Side-chain replacements in a minibinder against an ArsR-type helix-turn-helix domain

The site considered here mixes two kinds of chemistry. Its helices expose aliphatic and aromatic side chains close to lysine and arginine, so a binder must cover nonpolar surface without stranding charged groups away from water or a partner. The target is an HTH arsR-type domain-containing protein from Gammaproteobacteria, and the binder is a helical protein of 65 residues. All structures, and all effects of sequence changes, are inferred by computation rather than measured.

Target sequence: MENDERLDAVFFALSDKRRRLLLAELAAGPRSVSELATITGMKLSATSKHIALLEAGSLLFKTRHKREVYCHLNFDVWQEVTSYIAMHAKFWSGRIDELEAHLKDTGAR

Starting binder: MSEEERIPARLDEIAEDLARLAREGRSPAEISERADEYGEDDPILLILALIIAIQAIIRRRRRSR

Co-folded model of the target and the binder:
Amino acid sequence: MENDERLDAVFFALSDKRRRLLLAELAAGPRSVSELATITGMKLSATSKHIALLEAGSLLFKTRHKREVYCHLNFDVWQEVTSYIAMHAKFWSGRIDELEAHLKDTGAR
Amino acid sequence: MSEEERIPARLDEIAEDLARLAREGRSPAEISERADEYGEDDPILLILALIIAIQAIIRRRRRSR
């Protein structure tokens, strides 16, 4: 139950293509908010709003160095999310196999 | 088998494709976009492909020292 609520929050945070891109960039290394804005082609204010949504899902955390804010992929949460999703993937894997068999049958007729 | 019929690809095939893009030096944006394509009609597959994409980028970063 609690894991389902976290997964819902993660899905919401990841429902936007721009937020998914931000996470992919952070996987490659920490980035300042201004660097992320440049990479994504968004205004700084829009970038900050997307970052706040990812932070609400705990998918990133921020550090401050002087006047710069640096965003970091939260590897602990990311590992937790991947483990949680892997359990569902075992269920979906069986469904995918059934679908593949169905398509072969319809093509054979 | 082809993806043209919108059938979810097997996770192993998605993982090999995204890992290949990472090994080829494709940008995080390119790898993320390919993951989005896999999940176009399936939000669970979208998240799985994104997880695989991010893991591939992390592995590349760690090997590059």
């Amino acid at each position: 139950m609690e894991n389902d609520e976290r997964l819902d929050a993660v899905f919401f945070a990841l429902s936007d293509k721009r937020r998914r891109l931000l996470l992919a960039e952070l996987a490659a290394g920490p980035r300042s908010v201004s660097e992320l804005a440049t990479i994504t082609g968004m205004k700084l204010s829009a970038t900050s709003k997307h970052i706040a949504l990812l932070e609400a899902g705990s998918l990133l955390f921020k550090t401050r160095h002087k006047r710069e804010v640096y965003c970091h992929l939260n590897f602990d949460v990311w590992q937790e999310v991947t483990s949680y999703i892997a359990m569902h993937a075992k269920f979906w894997s069986g469904r995918i196999d059934e679908l593949e068999a169905h398509l072969k049958d319809t093509g054979a007729r | 088998m082809s993806e043209e019929e919108r059938i979810p690809a097997r996770l192993d095939e998605i993982a090999e494709d995204l890992a290949r893009l990472a090994r080829e030096g494709r940008s995080p944006a390119e790898i993320s976009e390919r993951a989005d394509e896999y999940g176009e009609d399936d939000p669970i597959l979208l998240i799985l492909a994104l997880i695989i994409a991010i893991q591939a980028i992390i592995r590349r970063r760690r090997r590059s020292r």

In the starting model, the binder's third helix lays leucines and isoleucines along the target, while its second helix supplies a salt bridge from Asp36 to target Arg20. Each step makes replacements in the current lead, the best design so far, and is compared with it.

If p.Glu5Lys, p.Ser32Asp and p.Ile51Arg were made together, binding would probably be severely compromised. No reliable complex emerges. Binder Glu5 has no stable contact and Ser32 only grazes the target, but Ile51 rests against target Trp78, Thr82 and Ile85. Burying a charge in that largely nonpolar patch is a plausible cause, although the replacements cannot be separated. The starting design remains the lead.

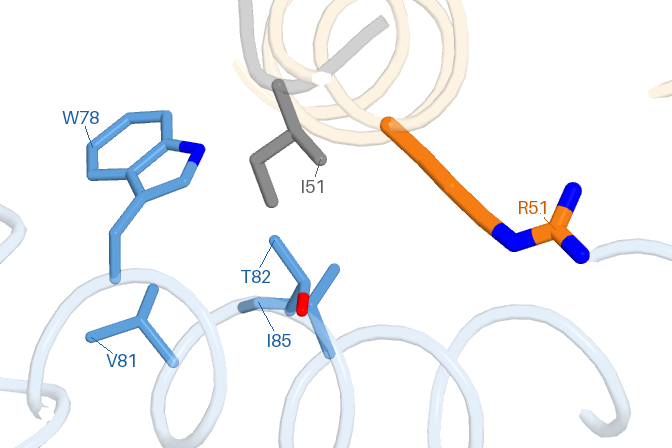
The p.Ile51Arg variant laid onto the earlier design's position near target Trp78, Val81, Thr82 and Ile85, with the old side chain gray, the new one orange and target residues blue. The close-ups each come from a single predicted structure, whose polar contacts are dashed; the description keeps to bonds found in a majority of the models.

The p.Leu50Phe variant is assessed next, and its predicted binding is stronger than that of the current lead. The phenylalanine keeps the leucine's contacts with target Leu14, Arg20 and Trp78 and also reaches Leu23. The binder shifts, bringing its Ile54 against target Ala24. The ring probably covers more nonpolar surface in this arrangement, and the variant becomes the lead.

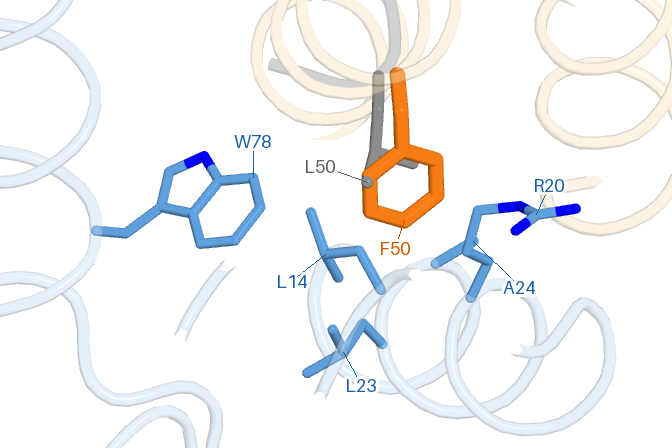
Position 50 in p.Leu50Phe, with target Leu14, Arg20, Leu23, Ala24 and Trp78.

In the presence of p.Ile58Arg, modelled binding appears essentially unaffected. Like the isoleucine, the arginine lies against target Phe75, presumably using its hydrocarbon stem. Binder Glu33 loses its salt bridge to target Lys17, and Ile54 leaves target Ala24, at no evident net cost. The lead is unchanged.

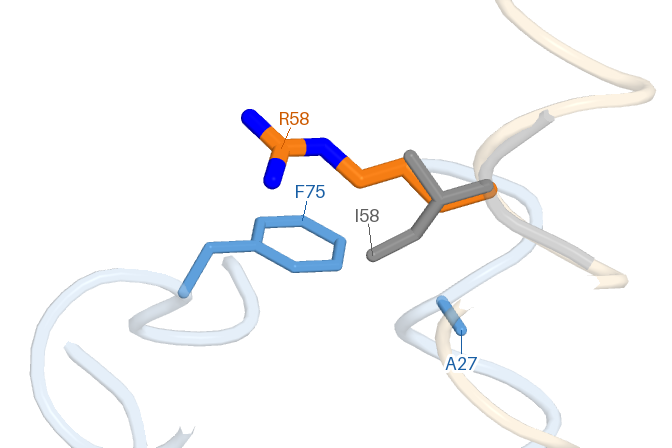
The p.Ile58Arg replacement near target Ala27 and Phe75, with the old binder laid onto the new position.

Were p.Ile58Arg combined with p.Arg61Trp and p.Arg62Leu, binding would probably improve. Binder Arg61 touches only target Ala28, whereas the tryptophan spreads over Ala28, Gly29 and Pro30 and hydrogen-bonds to the Ala28 backbone. A flat indole suits such a loop, where small residues leave the main chain accessible. Binder Arg58 still meets target Phe75, position 62 has no stable contact either way, and a shift takes Ile54 off target Trp78. The tryptophan is the likeliest contributor but is not tested alone. All three replacements are carried forward.

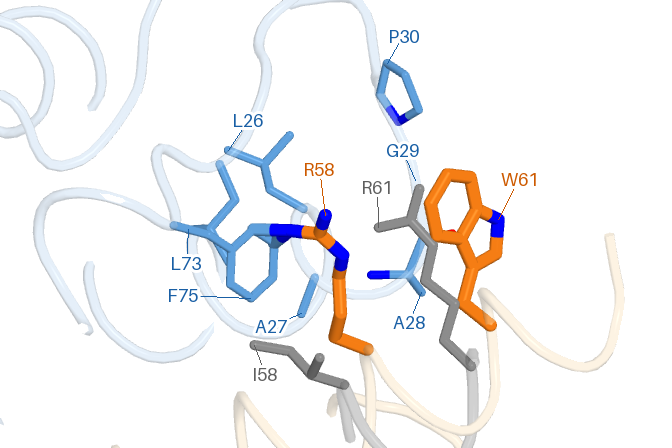
The p.Arg61Trp and p.Ile58Arg replacements beside target Leu26 to Pro30, Leu73 and Phe75.

For the variant carrying p.Glu5Asp, p.Pro43Ile and p.Ile52Val, predicted binding is far weaker than that of the current lead. None of these positions holds a stable target contact before or after, and the shifted binder even regains the contact between its Ile54 and target Trp78. The contacts do not explain the loss; an effect on the binder's own fold is possible. The variant is set aside.

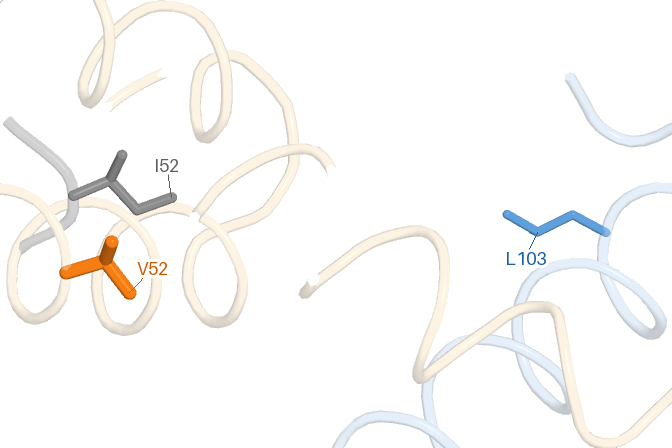
The p.Ile52Val replacement, with target Leu103.

With p.Phe50Ala and p.Gln55Met present, modelled binding appears enhanced. The alanine keeps target Leu14 and Arg20 but gives up Leu23 and Trp78. Meanwhile, where the glutamine only brushes target Thr82 and Leu103, the methionine settles against Phe75, Trp78 and Thr82, a patch well suited to a flexible nonpolar chain. The binder moves: its Ile51 exchanges target Trp78 for Val10 and Leu14, Pro8 reaches target Ser93, and Ile54 leaves target Ala24 and Ala27. The earlier advantage of a ring at position 50 therefore seems to depend on context. Neither replacement can be credited alone, and both enter the lead.

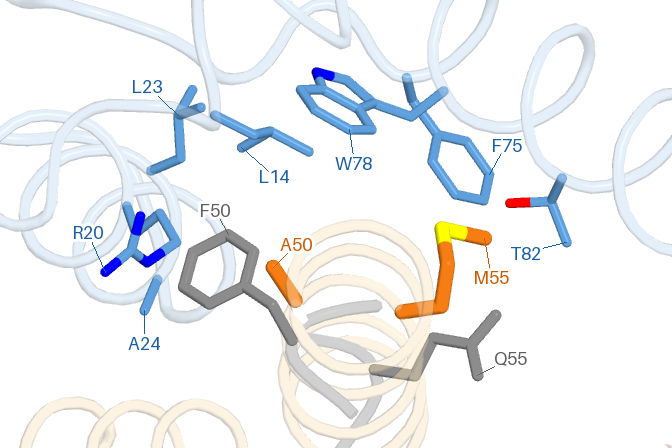
The p.Phe50Ala and p.Gln55Met replacements among target Leu14, Arg20, Leu23, Phe75, Trp78 and Thr82.

If p.Ile51Val were made, binding would probably be about the same. The shorter side chain keeps target Ile85 and trades Val10 and Leu14 for Val81, while binder Pro8 loses target Ser93. Either branched aliphatic residue apparently finds enough nonpolar partners here. The lead keeps its isoleucine.

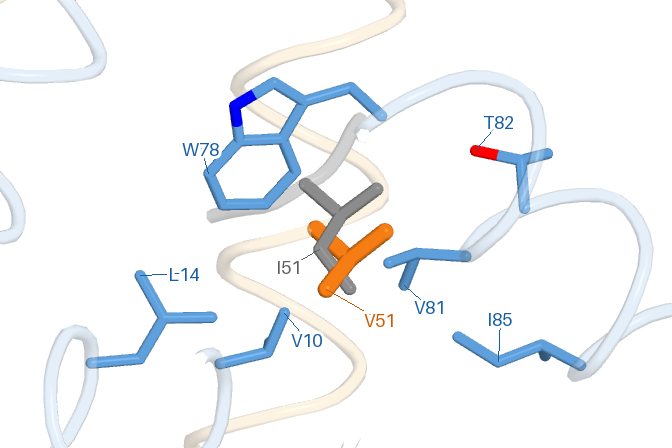
Position 51 in p.Ile51Val, with target Val10, Leu14, Trp78, Val81, Thr82 and Ile85.

When p.Ile51Val is paired with p.Arg58Ile, predicted binding is weaker than that of the current lead. Since the valine alone is neutral, the comparison points to position 58. In the lead, binder Arg58 now hydrogen-bonds to the backbone of target Leu26 and Ala27 while lying against Ala27, Leu73 and Phe75. Isoleucine preserves the packing but cannot form those bonds, and binder Ile54, Met55 and Trp61 also lose contacts. Arginine probably matters once it can reach this backbone, which it does not do when first introduced. The lead stands.

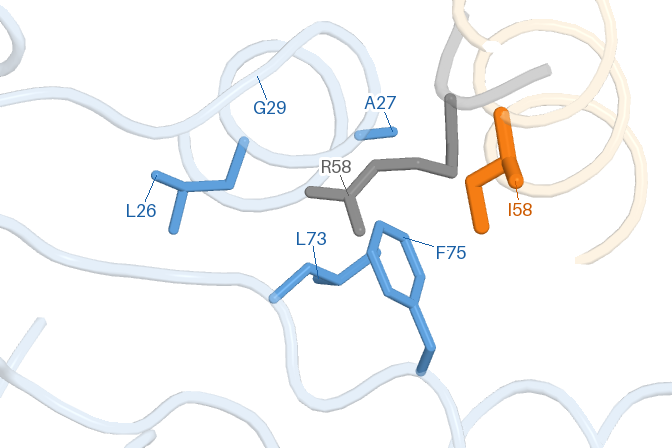
The p.Arg58Ile replacement beside target Leu26, Ala27, Gly29, Leu73 and Phe75.

In the presence of p.Pro8Tyr and p.Ser32Trp, predicted binding appears greatly diminished, and the binder cannot be placed with confidence. In the lead, Pro8 touches target Ser93, and Ser32 sits just at the edge of contact with target Arg20, Leu21 and Ala24. Either aromatic side chain might crowd the interface, but without a dependable structure this is conjecture. Neither is kept.

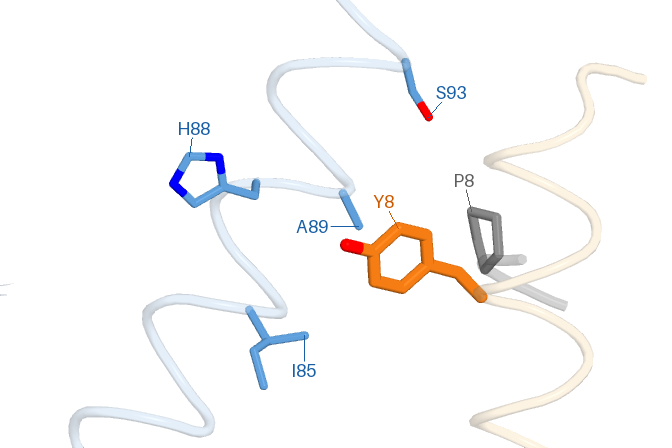
The p.Pro8Tyr replacement near target Ile85, His88, Ala89 and Ser93.

If p.Pro8Lys and p.Asp36Ser were made, binding would probably suffer badly. The lysine loses the proline's contact with target Ser93. Binder Asp36 forms salt bridges with target Lys17 and Arg20, whereas the serine offers only a hydrogen bond to Arg20. The binder shifts, and its Ile51, Ile54 and Met55 each lose packing. Leaving the basic patch without this countercharge is a reasonable explanation, though removing the proline may also contribute. The lead is retained.

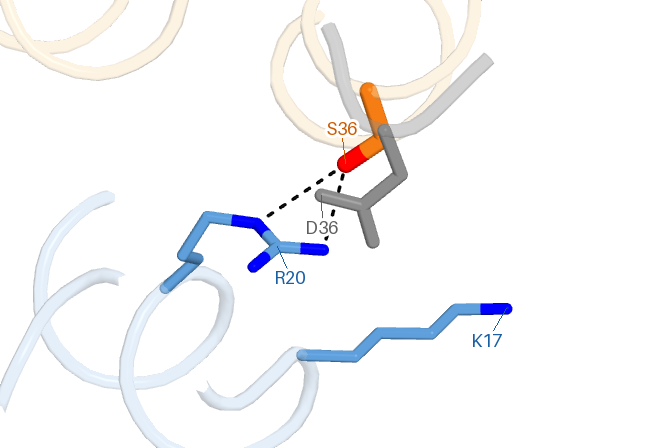
The p.Asp36Ser replacement facing target Lys17 and Arg20.

The variant with p.Ala50Gln and p.Trp61Val has weaker predicted binding than the current lead. The glutamine meets the same target residues as the alanine, Leu14 and Arg20, but brings a polar amide to them. The valine reaches only target Ala28, forfeiting Gly29, Pro30 and the backbone hydrogen bond. As the binder shifts, its Arg58 also loses the bond to target Leu26. Poorer coverage of the loop probably accounts for part of the decline, and the variant is discarded.

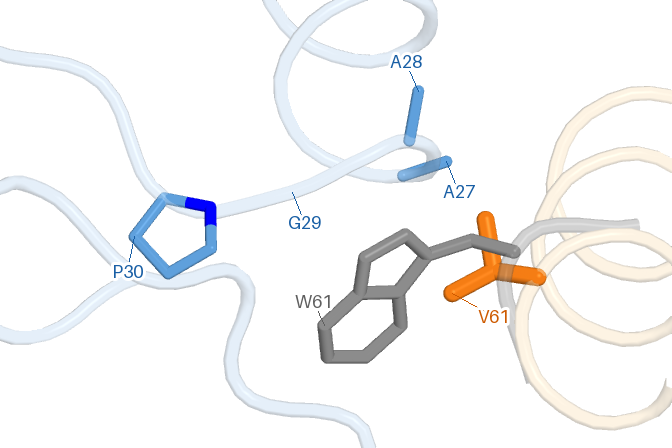
The p.Trp61Val replacement over target Ala27, Ala28, Gly29 and Pro30.

With p.Met55Leu, p.Arg58Met and p.Trp61Arg together, modelled binding appears sharply diminished. The leucine retains target Thr82 but neither Phe75 nor Trp78. Binder Met58 lies against target Ala27, Leu73 and Trp78 without the arginine's hydrogen bonds, and Arg61 touches target Ala28 and Gly29 but loses Pro30 and its own backbone bond. Aromatic packing and backbone bonding thus deteriorate together, so no single cause can be assigned. The lead does not change.

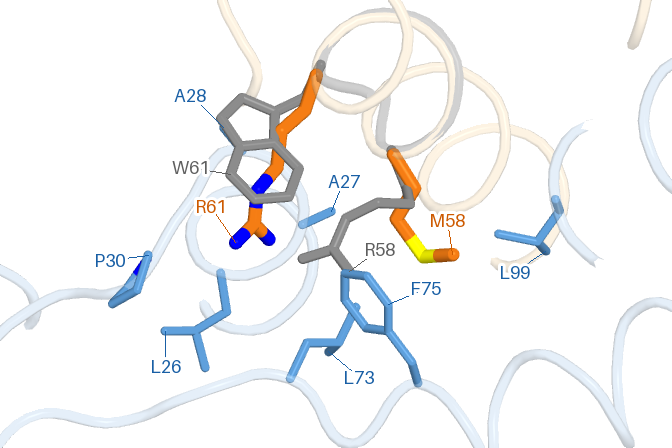
The p.Arg58Met and p.Trp61Arg replacements near target Leu26, Ala27, Ala28, Pro30, Leu73 and Phe75, with the old binder laid onto the new position.

Were p.Pro28Lys, p.Ile51Tyr and p.Ile54Trp introduced, binding would probably be heavily compromised. No credible arrangement of the complex is found. In the lead, binder Pro28 rests on target Ala24 and Glu25, Ile51 on target Val10, Leu14 and Ile85, and Ile54 on target Leu23, Leu73 and Trp78. Large rings may overfill the centre of the interface, although losing the proline could matter too. None is adopted.

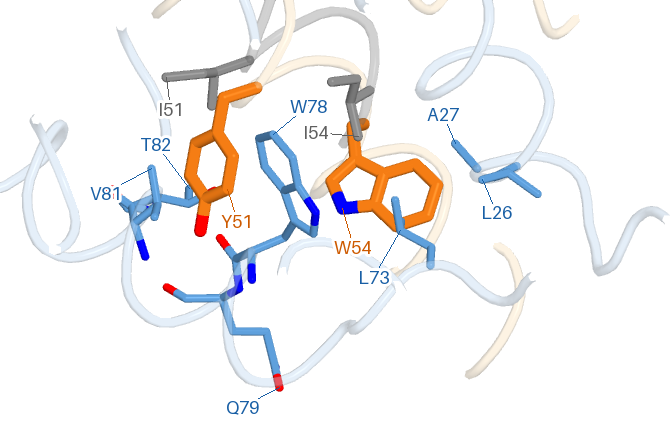
The p.Ile51Tyr and p.Ile54Trp variant laid onto the earlier design's position, near target Leu26, Ala27, Leu73, Trp78, Val81 and Thr82.

For p.Ala50Asp with p.Met55Leu and p.Arg58Lys, predicted binding is much weaker than that of the current lead. The aspartate gains a salt bridge to target Arg20 but loses Leu14, and the leucine again keeps only target Thr82. The lysine touches only target Phe75 and makes no backbone hydrogen bonds, suggesting that positive charge alone does not reproduce arginine's role. The new salt bridge evidently fails to offset these losses, and the lead stays.

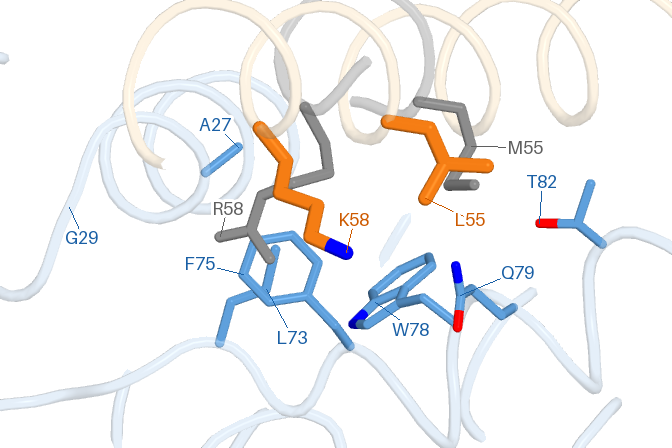
The p.Arg58Lys and p.Met55Leu replacements near target Ala27, Leu73, Phe75, Trp78 and Thr82.

In the presence of p.Arg6Asp, p.Ser32Trp and p.Ile51Val, predicted binding appears severely reduced, with no trustworthy complex. The valine is tolerated alone, and binder Arg6 has no stable target contact. Suspicion falls on Trp32, which again accompanies an unplaceable binder and may be too bulky so close to the target, though the charge reversal at position 6 is not excluded. The variant is dropped.

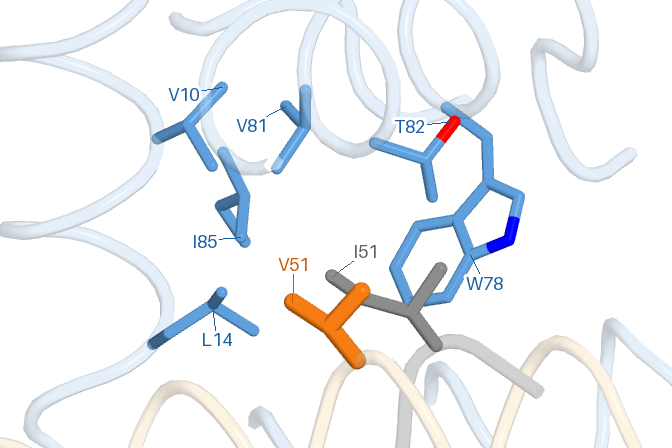
The p.Ile51Val replacement amid target Val10, Leu14, Trp78, Val81, Thr82 and Ile85.

If p.Ser32Met, p.Arg58Pro and p.Trp61Arg were made, binding would probably be compromised. The methionine packs against target Arg20 and Ala24, so position 32 can accommodate a longer, flexible chain. However, the proline, which tends to disrupt helices, only skims target Ala27 and Ala28, and binder Arg61 has no stable contact. In the shifted complex, binder Arg59 reaches target Phe75 and Arg60 forms a backbone hydrogen bond with target Ala28, but Met55 and Leu62 lose Phe75. The gains apparently do not compensate, and the lead is kept.

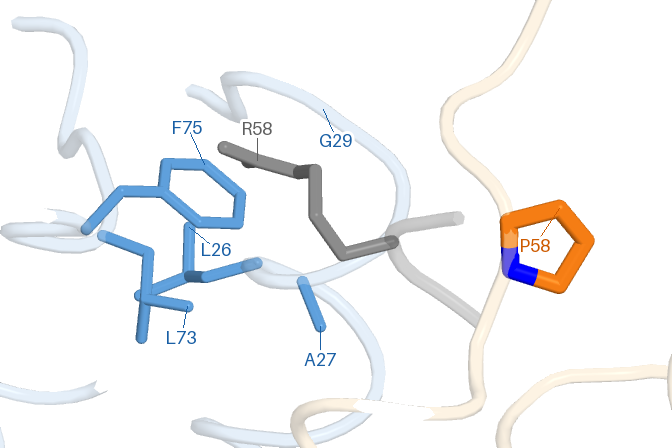
The p.Arg58Pro replacement beside target Leu26, Ala27, Gly29, Leu73 and Phe75.

The best design overall is therefore that of the sixth step, which differs from the start by p.Leu50Ala, p.Gln55Met, p.Ile58Arg, p.Arg61Trp and p.Arg62Leu. Its interface is modelled with confidence, and its predicted binding is far better than that of the starting design.

Final binder: MSEEERIPARLDEIAEDLARLAREGRSPAEISERADEYGEDDPILLILAAIIAIMAIRRRWLRSR

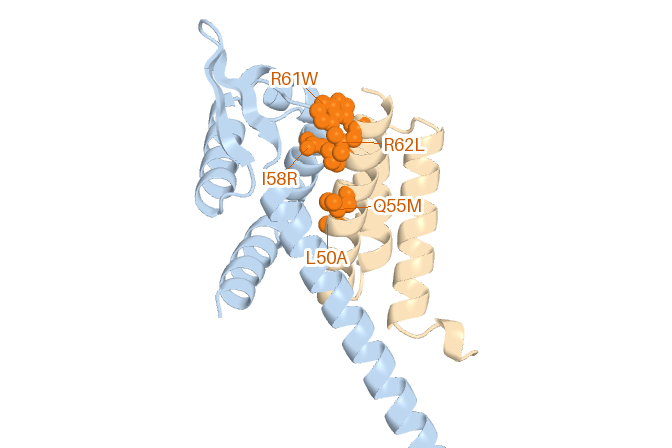
The whole final complex, with the target pale blue, the binder pale orange and side chains that differ from the start as orange spheres.

Against this target, the predictions favor a nonpolar third helix with polar anchors at its margins. Binder Ile47, Leu48, Ile54 and Ile57, with isoleucine or valine at 51, cover the target's hydrophobic helical surface. Methionine at 55 reaches target Phe75 and Trp78, and is favored together with alanine at 50. Arginine at 58 and tryptophan at 61 combine packing with hydrogen bonds to the target backbone from Leu26 to Ala28, while Leu62 adds contact with target Phe75. Acidic residues at binder positions 33 and 36 complement target Lys17 and Arg20.

The predictions disfavor variants with charge or large rings at binder position 51, tryptophan at 32 or 54, polar residues at 50, leucine at 55, or loss of Pro8, Asp36, Arg58 or Trp61. Most of these warnings rest on combined replacements and are correspondingly tentative, and even positions without target contacts cannot be assumed free to change.